Biochemist: Which surface does this minibinder cover on its target, a lipocalin-like protein from Bacteroidota?

Target sequence: MRKIFLLLISSFYLIGCKSQKTDIEKQIDLAGIYFVKDTSEKLEINPDGNYILYNPKGNDHYETEKCVYASKGKWKLLSNDVFEITSEDYQVKQKGFEYELKKENKYSQDSLYINVEFPNDFHPVKLNFYFNNSNNKSIHTESTVIKLLKSKYLLPKSTYSINRNHITFSLDANISGTNLYNGRILFEVFEEDVDTEKTNYLTITLPNFDLCFYEFEPYNQEIIFIKNTKELFWKGYVWNKLHN

Starting binder: LSDDDLRRLARRYRSYFFGDDDGGDDRRRRYRFFKYYVKYHLGLSQDDIRRLEFHLYRIYLEEH

Modelled complex:
């Protein structure tokens, strides 16, 4: 009776150790670099709980050293067959649209001058200006330096009232969190009432609207399937683990 | 939504999730369109979208 209990206890310990080692080995096996065949898309899963999704290299219009990463953050194993990723700074999506407005009076008084400043010289971003809520009194351009005649776009000058014009600025950009299709999202950056007889030169600065903000791919608890020790299934693709 | 509803949606929209490889570049756009469509046009919650993706993955495994 005592020998049978020892054999049963020994078998129970071996089963427990195997289960524990299997779980540890599975977590270690998840870590690595994964790629989609015939693309430069890479997903790095680190054993420290961090992930990095790299931007594809290629003939993109926006080649820059600063925007190597599409996103980065934390991963978390949910089960034997699925894990999740969550981007750091997922909630920071509006910072790029923060602006500074400088108002000056210079050059020709027959003209309104508008200069838009970004941190980088990346293009194209479509800029839209609407005057007094009129679609017919609007400018749509990729140029960051705009000169226009007041008589063509603004309200007639008044001698007895405030000479204000309502100016709406928006831009079209493909912004993170809306990357479900190849499209642009219209962003209304500001609405301002401007006394265009006192100020005719506007400088709009977007200090945080850089290429990295433009190309950021945020994820919030995005699930990724573990097909086997070498393969993930994500975004409708098989992601293959790079050996070594 | 019920599991039956999600299973039916998965069968209807499977090609947007894991369609044929007909050029490679459209696969990224199909997934982006899928996530946009189910969230904003079908009005699915984030939890229901995840459950839908589990059903889509089951269909993939059955076919492969």
């Amino acid at each position: 009776m005592r020998k049978i209990f020892l054999l049963l206890i020994s078998s129970f310990y071996l089963i427990g150790c195997k289960s524990q080692k299997t779980d540890i080995e599975k977590q270690i096996d998840l870590a690595g670099i994964y790629f989609v065949k015939d693309t430069s898309e890479k997903l790095e899963i680190n054993p420290d709980g961090n992930y990095i999704l790299y931007n594809p290299k290629g003939n993109d219009h926006y080649e820059t050293e600063k925007c190597v990463y599409a996103s980065k953050g934390k991963w978390k194993l949910l089960s034997n067959d699925v894990f999740e990723i969550t981007s750091e700074d997922y909630q920071v999506k509006q910072k790029g649209f923060e602006y500074e407005l400088k108002k000056e009076n210079k050059y020709s008084q027959d003209s309104l001058y508008i200069n838009v400043e970004f941190p980088n010289d990346f293009h194209p971003v479509k800029l839209n200006f609407y005057f007094n809520n009129s679609n017919n009194k609007s400018i749509h351009t990729e140029s960051t330096v705009i000169k226009l005649l007041k008589s063509k776009y603004l309200l007639p000058k008044s001698t007895y009232s405030i000479n204000r014009n309502h100016i709406t600025f928006s831009l079209d950009a493909n912004i993170s969190g809306t990357n479900l299709y190849n499209g642009r999202i219209l962003f209304e950056v500001f609405e301002e009432d401007v006394d265009t007889e006192k100020t005719n030169y506007l400088t709009i600065t977007l200090p945080n609207f850089d290429l990295c903000f433009y190309e950021f791919e945020p994820y919030n608890q995005e699930i990724i399937f573990i097909k086997n020790t070498k393969e993930l299934f994500w975004k409708g693709y098989v992601w293959n683990k790079l050996h070594n | 939504l019920s599991d039956d509803d999600l299973r039916r949606l998965a069968r209807r929209y499977r090609s947007y999730f894991f369609g044929d490889d007909d050029g490679g570049d459209d696969r990224r756009r199909r997934y982006r369109f899928f996530k946009y469509y189910v969230k904003y046009h079908l009005g699915l919650s984030q939890d229901d979208i995840r459950r839908l993706e589990f059903h889509l993955y089951r269909i993939y495994l059955e076919e492969h």

Structural biologist: Its three helices lie across strands and loops near the target's C-terminus, where aromatic and charged side chains mix. The complexes are modeled, so both structures and binding outcomes are predictions rather than measurements.

Biochemist: The first step makes the binder replacements Phe18Tyr, Tyr36Trp and Tyr40Lys. Phe18 touches target Phe233, Tyr36 meets target Tyr181, and Tyr40 has no regular partner. Is binding unchanged?

Structural biologist: Yes, predicted binding is about the same, so the starting design stays. Tyr18 keeps target Phe233 and adds Gly236, while Trp36 and Lys40 make no lasting contact.

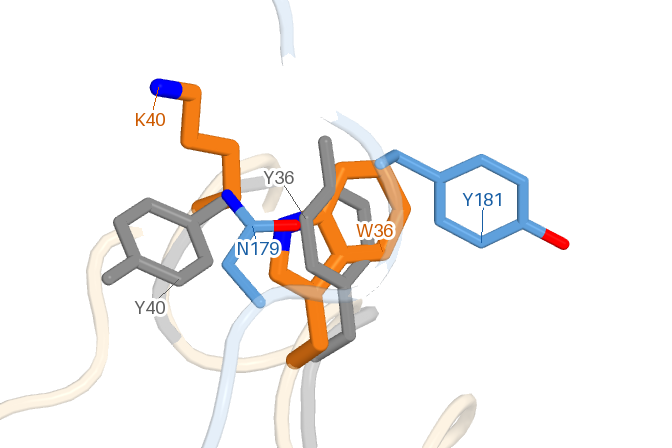
Tyr36Trp and Tyr40Lys near target Asn179 and Tyr181, with old side chains overlaid in gray, new ones in orange and target residues in blue. In every panel, a dashed line is a polar contact in that particular model; only those that persist from model to model count as bonds in the text.

Biochemist: Do Arg29Val, Tyr31Glu and Arg32Leu cost any binding? Arg29 is free, Tyr31 hydrogen-bonds to target Glu222 and touches Lys235, and Arg32 pairs with target Glu217.

Structural biologist: Yes, the predicted loss is large, and the binder cannot be reliably placed. Removing a salt bridge while putting a carboxylate near target Glu222 may be responsible.

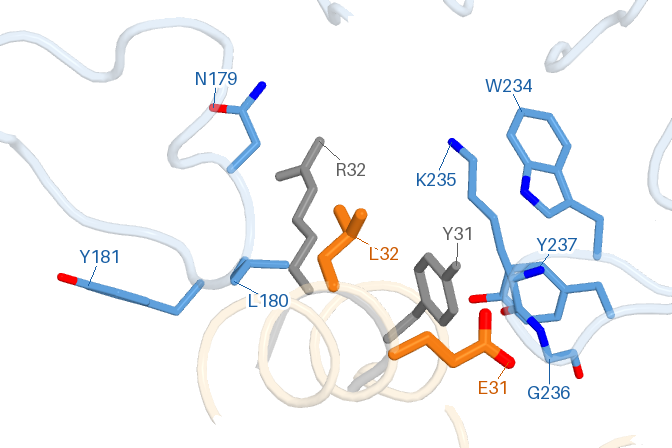
Tyr31Glu and Arg32Leu on the earlier pose, near target Tyr181 and Lys235.

Biochemist: Are Asp26Gln, Arg50Met and Tyr60Leu an improvement or a regression? Loop residue Asp26 has no partner. Arg50 meets target Ile223 and the Gln221 backbone; Tyr60 hydrogen-bonds to target Lys227 and covers Phe233 and Val238.

Structural biologist: A large predicted regression, with no dependable pose. Methionine and leucine cannot reproduce those hydrogen bonds, which may loosen the third helix.

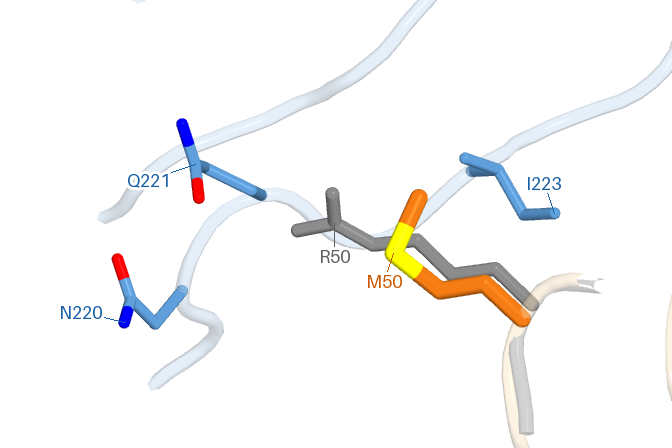
Arg50Met on the earlier pose, beside target Gln221 and Ile223.

Biochemist: Is binding diminished by Gln46Ser, Arg50Met and Glu53Ala? Gln46 and Arg50 hydrogen-bond to the target backbone at Asn220 and Gln221. Glu53 rests on target Ile223 and Phe225, near Glu222.

Structural biologist: Yes, greatly in the prediction, and the placement is uncertain. Any relief of repulsion between the glutamates seems outweighed by lost packing and backbone bonds.

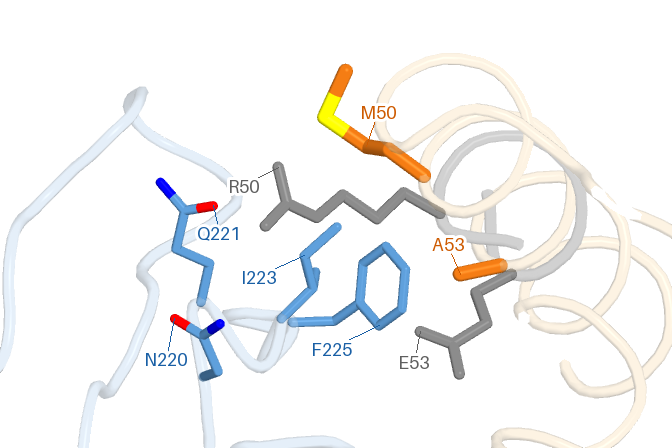
Arg50Met and Glu53Ala beside target Gln221, Ile223 and Phe225.

Biochemist: Do Tyr13Phe, Arg27Gly and Lys35Tyr leave binding unchanged? Tyr13 is unengaged, Arg27 lies against target Tyr237, and Lys35 forms a salt bridge with target Glu222.

Structural biologist: No, predicted binding goes down, and no pose is convincing. The charge pair may be missed, and glycine could destabilize the second helix.

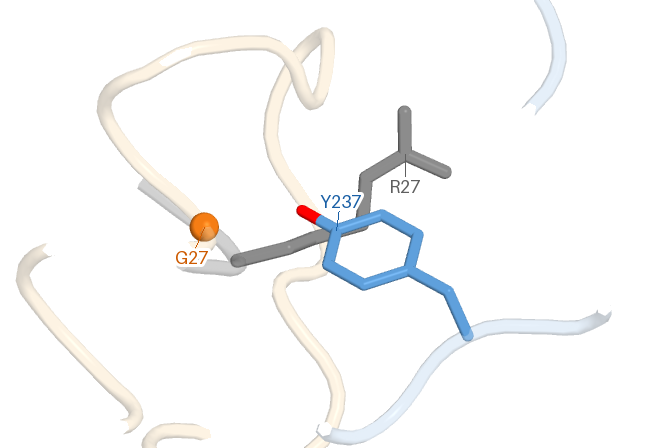
Arg27Gly beside target Tyr237.

Biochemist: Is there a cost to Phe17Tyr, Gly24Pro and Phe33Asn? Phe17 touches target Phe233, Gly24 sits free in a loop, and Phe33 grazes target Leu180 and Tyr181.

Structural biologist: No, predicted binding rises greatly, making this the best design so far. Tyr17 touches target Phe233 and now Gly236, Pro24 brushes target Thr39, and Asn33 has no lasting contact. The longer aromatic side chain or a stiffer loop could help, but this step cannot separate the replacements.

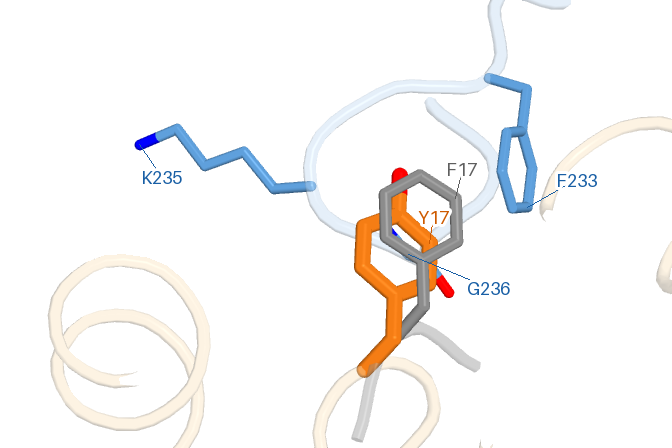
Phe17Tyr beside target Phe233 and Gly236.

Biochemist: On that new background, are Asp25Met, Arg27Tyr and Tyr60Met an advance or a setback? Asp25 is free, Arg27 meets target Tyr237, and Tyr60 holds target Lys227, Phe233 and Val238.

Structural biologist: A large computed setback. Met25 stays free and Tyr27 adds target Glu41, but Met60 loses target Val238 and the hydrogen bond to Lys227. Binder Arg50 also loses a salt bridge to target Glu84. These losses apparently outweigh new hydrogen bonds elsewhere.

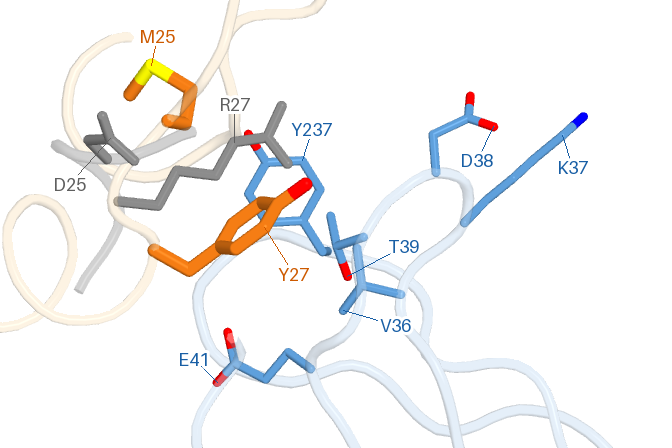
Arg27Tyr and Asp25Met near target Thr39, Glu41 and Tyr237.

Biochemist: Do Tyr31His, Tyr57Ile and Tyr60Phe diminish binding? The tyrosines contact target Glu222 and Lys235, Phe225 and Phe233, and Lys227, Phe233 and Val238, respectively.

Structural biologist: Yes, predicted binding falls steeply, without a trustworthy pose. All three side chains shrink, so they may fill the surface less well.

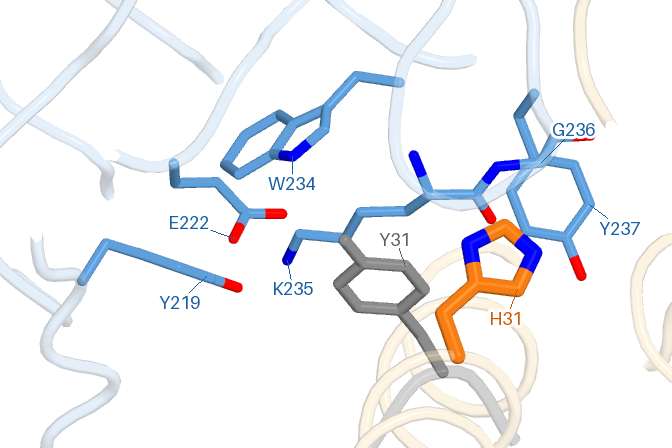
Tyr31His on the earlier pose, near target Glu222 and Lys235.

Biochemist: Does binding stay level with Phe54His, Tyr57Phe and Tyr60Asp? The original rings line the third helix, covering target Phe225, Phe233 and Val238.

Structural biologist: No, it is predicted to drop sharply, and the placement is unresolved. Aspartate probably suits this hydrophobic patch poorly, though the other replacements may contribute.

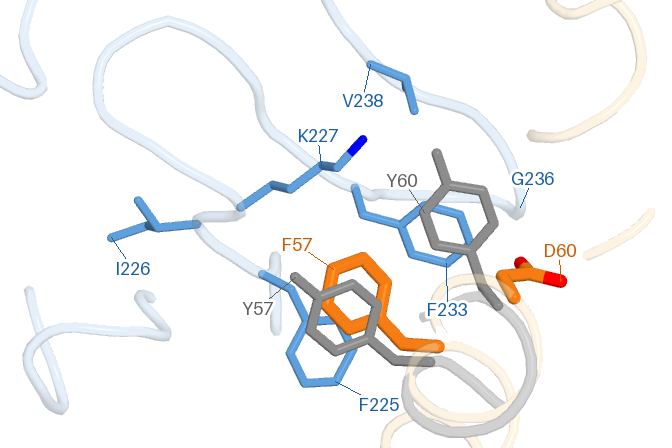
Tyr60Asp and Tyr57Phe on the earlier pose, near target Phe225, Phe233 and Val238.

Biochemist: Do we lose anything with Arg29Lys, Tyr31Trp and Phe54Glu? Arg29 has no partner, Tyr31 hydrogen-bonds to target Glu222, and Phe54 rests on target Phe225.

Structural biologist: Yes, a great deal of predicted binding. Lys29 remains free, Trp31 keeps the packing without the hydrogen bond, and Glu54 still touches target Phe225. The pose shifts, and binder Tyr60 leaves target Val238. The missing bond or the added negative charge could explain it.

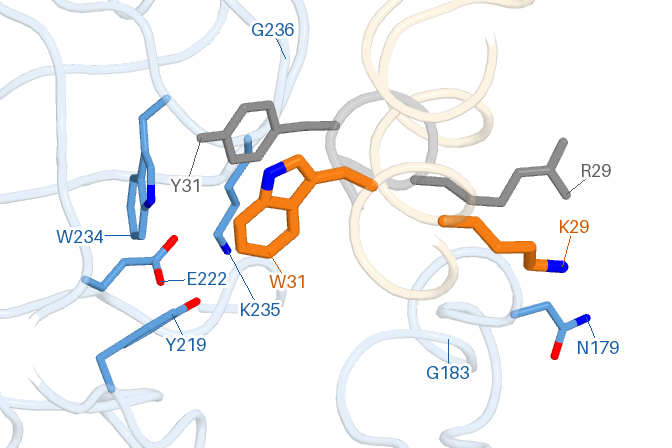
Tyr31Trp and Arg29Lys with target Asn179, Glu222 and Lys235.

Biochemist: Arg27Ile and Phe54Arg replace residues touching target Tyr237 and Phe225, respectively. Improvement or regression?

Structural biologist: A predicted improvement, carried forward as the best design so far. Ile27 nestles among target Val36, Thr39, Lys235 and Tyr237. Arg54 keeps target Phe225 and adds a salt bridge to Asp81. Either could help. Binder Arg28 also trades its salt bridge with target Glu217 for packing and a bond to the target's Tyr54 backbone, while binder Tyr60 releases target Lys227.

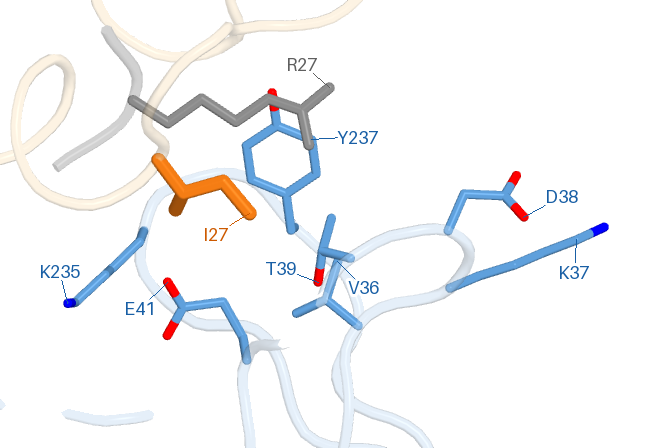
Arg27Ile among target Val36, Thr39, Lys235 and Tyr237.

Biochemist: From there, is binding weakened by Tyr17Phe, Phe18Ser and Leu61Ile? Both rings touch target Phe233, Tyr17 hydrogen-bonds to the target's Gly236 backbone, and Leu61 meets target Lys227.

Structural biologist: Yes, it is expected to be much weaker, with no reliable pose. Losing both a hydroxyl and a neighboring ring may undo the first helix's hold.

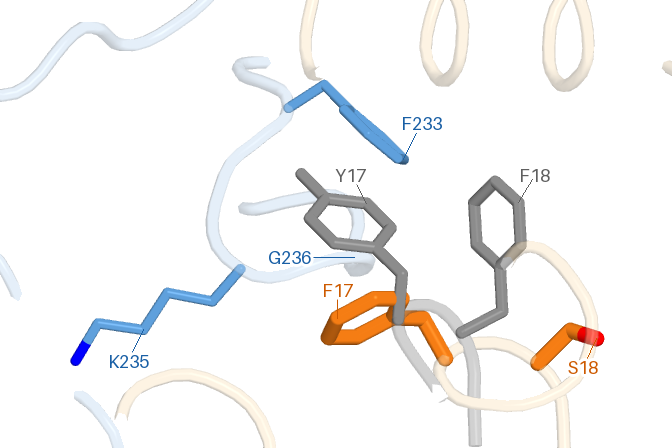
Tyr17Phe and Phe18Ser on the earlier pose, near target Phe233 and Gly236.

Biochemist: Do Tyr36Lys and Tyr40Phe leave binding as it is? These tyrosines touch target Leu180 and Asn182, respectively.

Structural biologist: Yes, predicted binding is on par, so neither is kept. Lys36 meets target Tyr181, Phe40 disengages, and binder Arg30 gains a hydrogen bond to target Tyr237. As in the first step, these two positions seem tolerant.

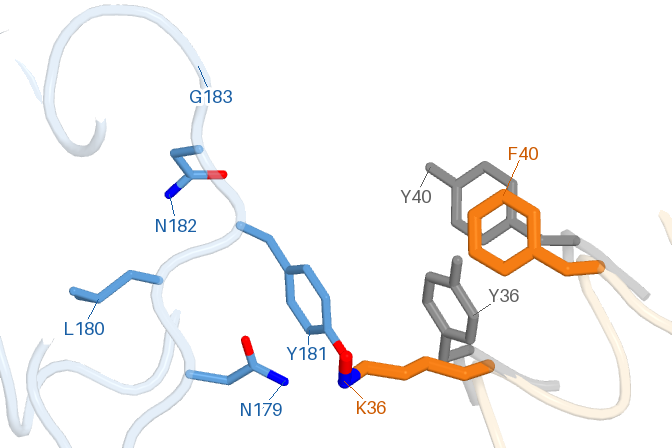
Tyr36Lys and Tyr40Phe near target Leu180, Tyr181 and Asn182.

Biochemist: Do Phe18Met, Pro24Glu and Arg30Leu carry a cost? Phe18 rests on target Phe233, Pro24 is now free, and Arg30 skims target Tyr237.

Structural biologist: Yes, a large predicted one. Met18 only brushes target Phe233 and Gly236, Glu24 meets target Thr39, and Leu30 has no partner. The binder shifts, regaining Tyr60's bond to target Lys227 but breaking Arg54's bridge to target Asp81. Poorer packing or a looser loop may be behind this.

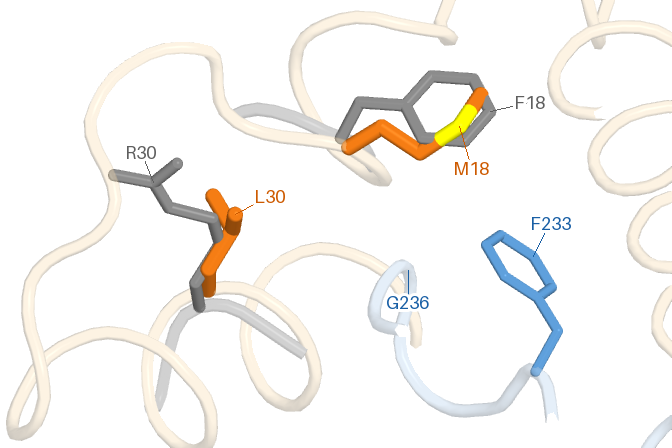
Phe18Met and Arg30Leu near target Phe233 and Gly236, with the old binder overlaid.

Biochemist: Are Tyr17Gly, Arg28Lys and Tyr60Asp better or worse? The tyrosines cover target Phe233, Gly236 and Val238. Arg28 pairs with target Glu41 and hydrogen-bonds to Asn55 and the Tyr54 backbone.

Structural biologist: Far worse in the prediction. The binder sits differently, and none of the new residues holds a contact. Lysine keeps the charge but probably cannot match arginine's bonding network, and two rings vanish at the same time.

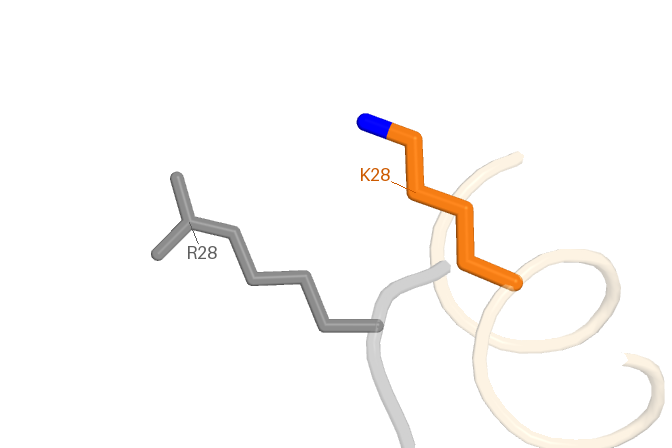
Arg28Lys, with the old binder laid onto the new pose.

Biochemist: Is binding reduced by Tyr17Thr and Tyr31Phe? Tyr17 touches target Phe233 and bonds to the Gly236 backbone; Tyr31 touches target Lys235 and bonds to Glu222.

Structural biologist: Yes, computed binding is greatly reduced, and the pose is in doubt. Threonine lacks the ring and phenylalanine the hydroxyl, and either loss could matter.

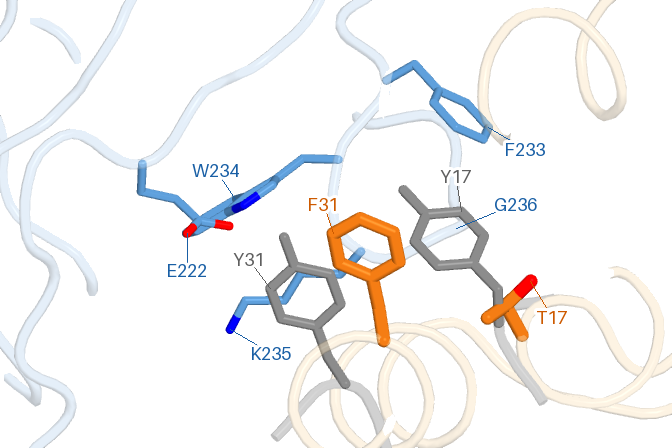
Tyr31Phe and Tyr17Thr on the earlier pose, near target Glu222, Phe233 and Gly236.

Biochemist: Which design is best overall?

Structural biologist: The one carrying Phe17Tyr, Gly24Pro, Arg27Ile, Phe33Asn and Phe54Arg. It is predicted to bind far better than the start, with a confidently modeled interface.

Final binder: LSDDDLRRLARRYRSYYFGDDDGPDDIRRRYRNFKYYVKYHLGLSQDDIRRLERHLYRIYLEEH

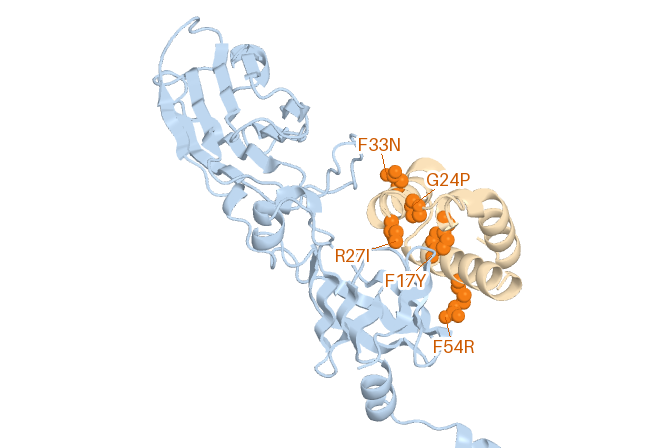
The whole final complex, with the target pale blue, the binder pale orange and changed side chains as orange spheres.

Biochemist: So what does this target want from a binder?

Structural biologist: The predictions favor aromatic rings at binder positions 17, 18, 57 and 60, gathered around target Phe233. Tyrosine suits positions 17 and 31, where it can hydrogen-bond to the target's Gly236 backbone and Glu222. Isoleucine at 27 fits beside target Val36 and Tyr237, and proline at 24 may steady the loop.

Around that core, they favor positive side chains: binder Arg28, Arg32, Lys35, Arg50 and Arg54 pair with target Glu41, Glu217, Glu222, Glu84 and Asp81, respectively. Binder positions 36 and 40 appear more forgiving.

They disfavor shrinking the central aromatics, removing the backbone hydrogen bonds, or placing acids at binder positions 31, 54 and 60. Because every step combines replacements, each preference at a single position remains an inference.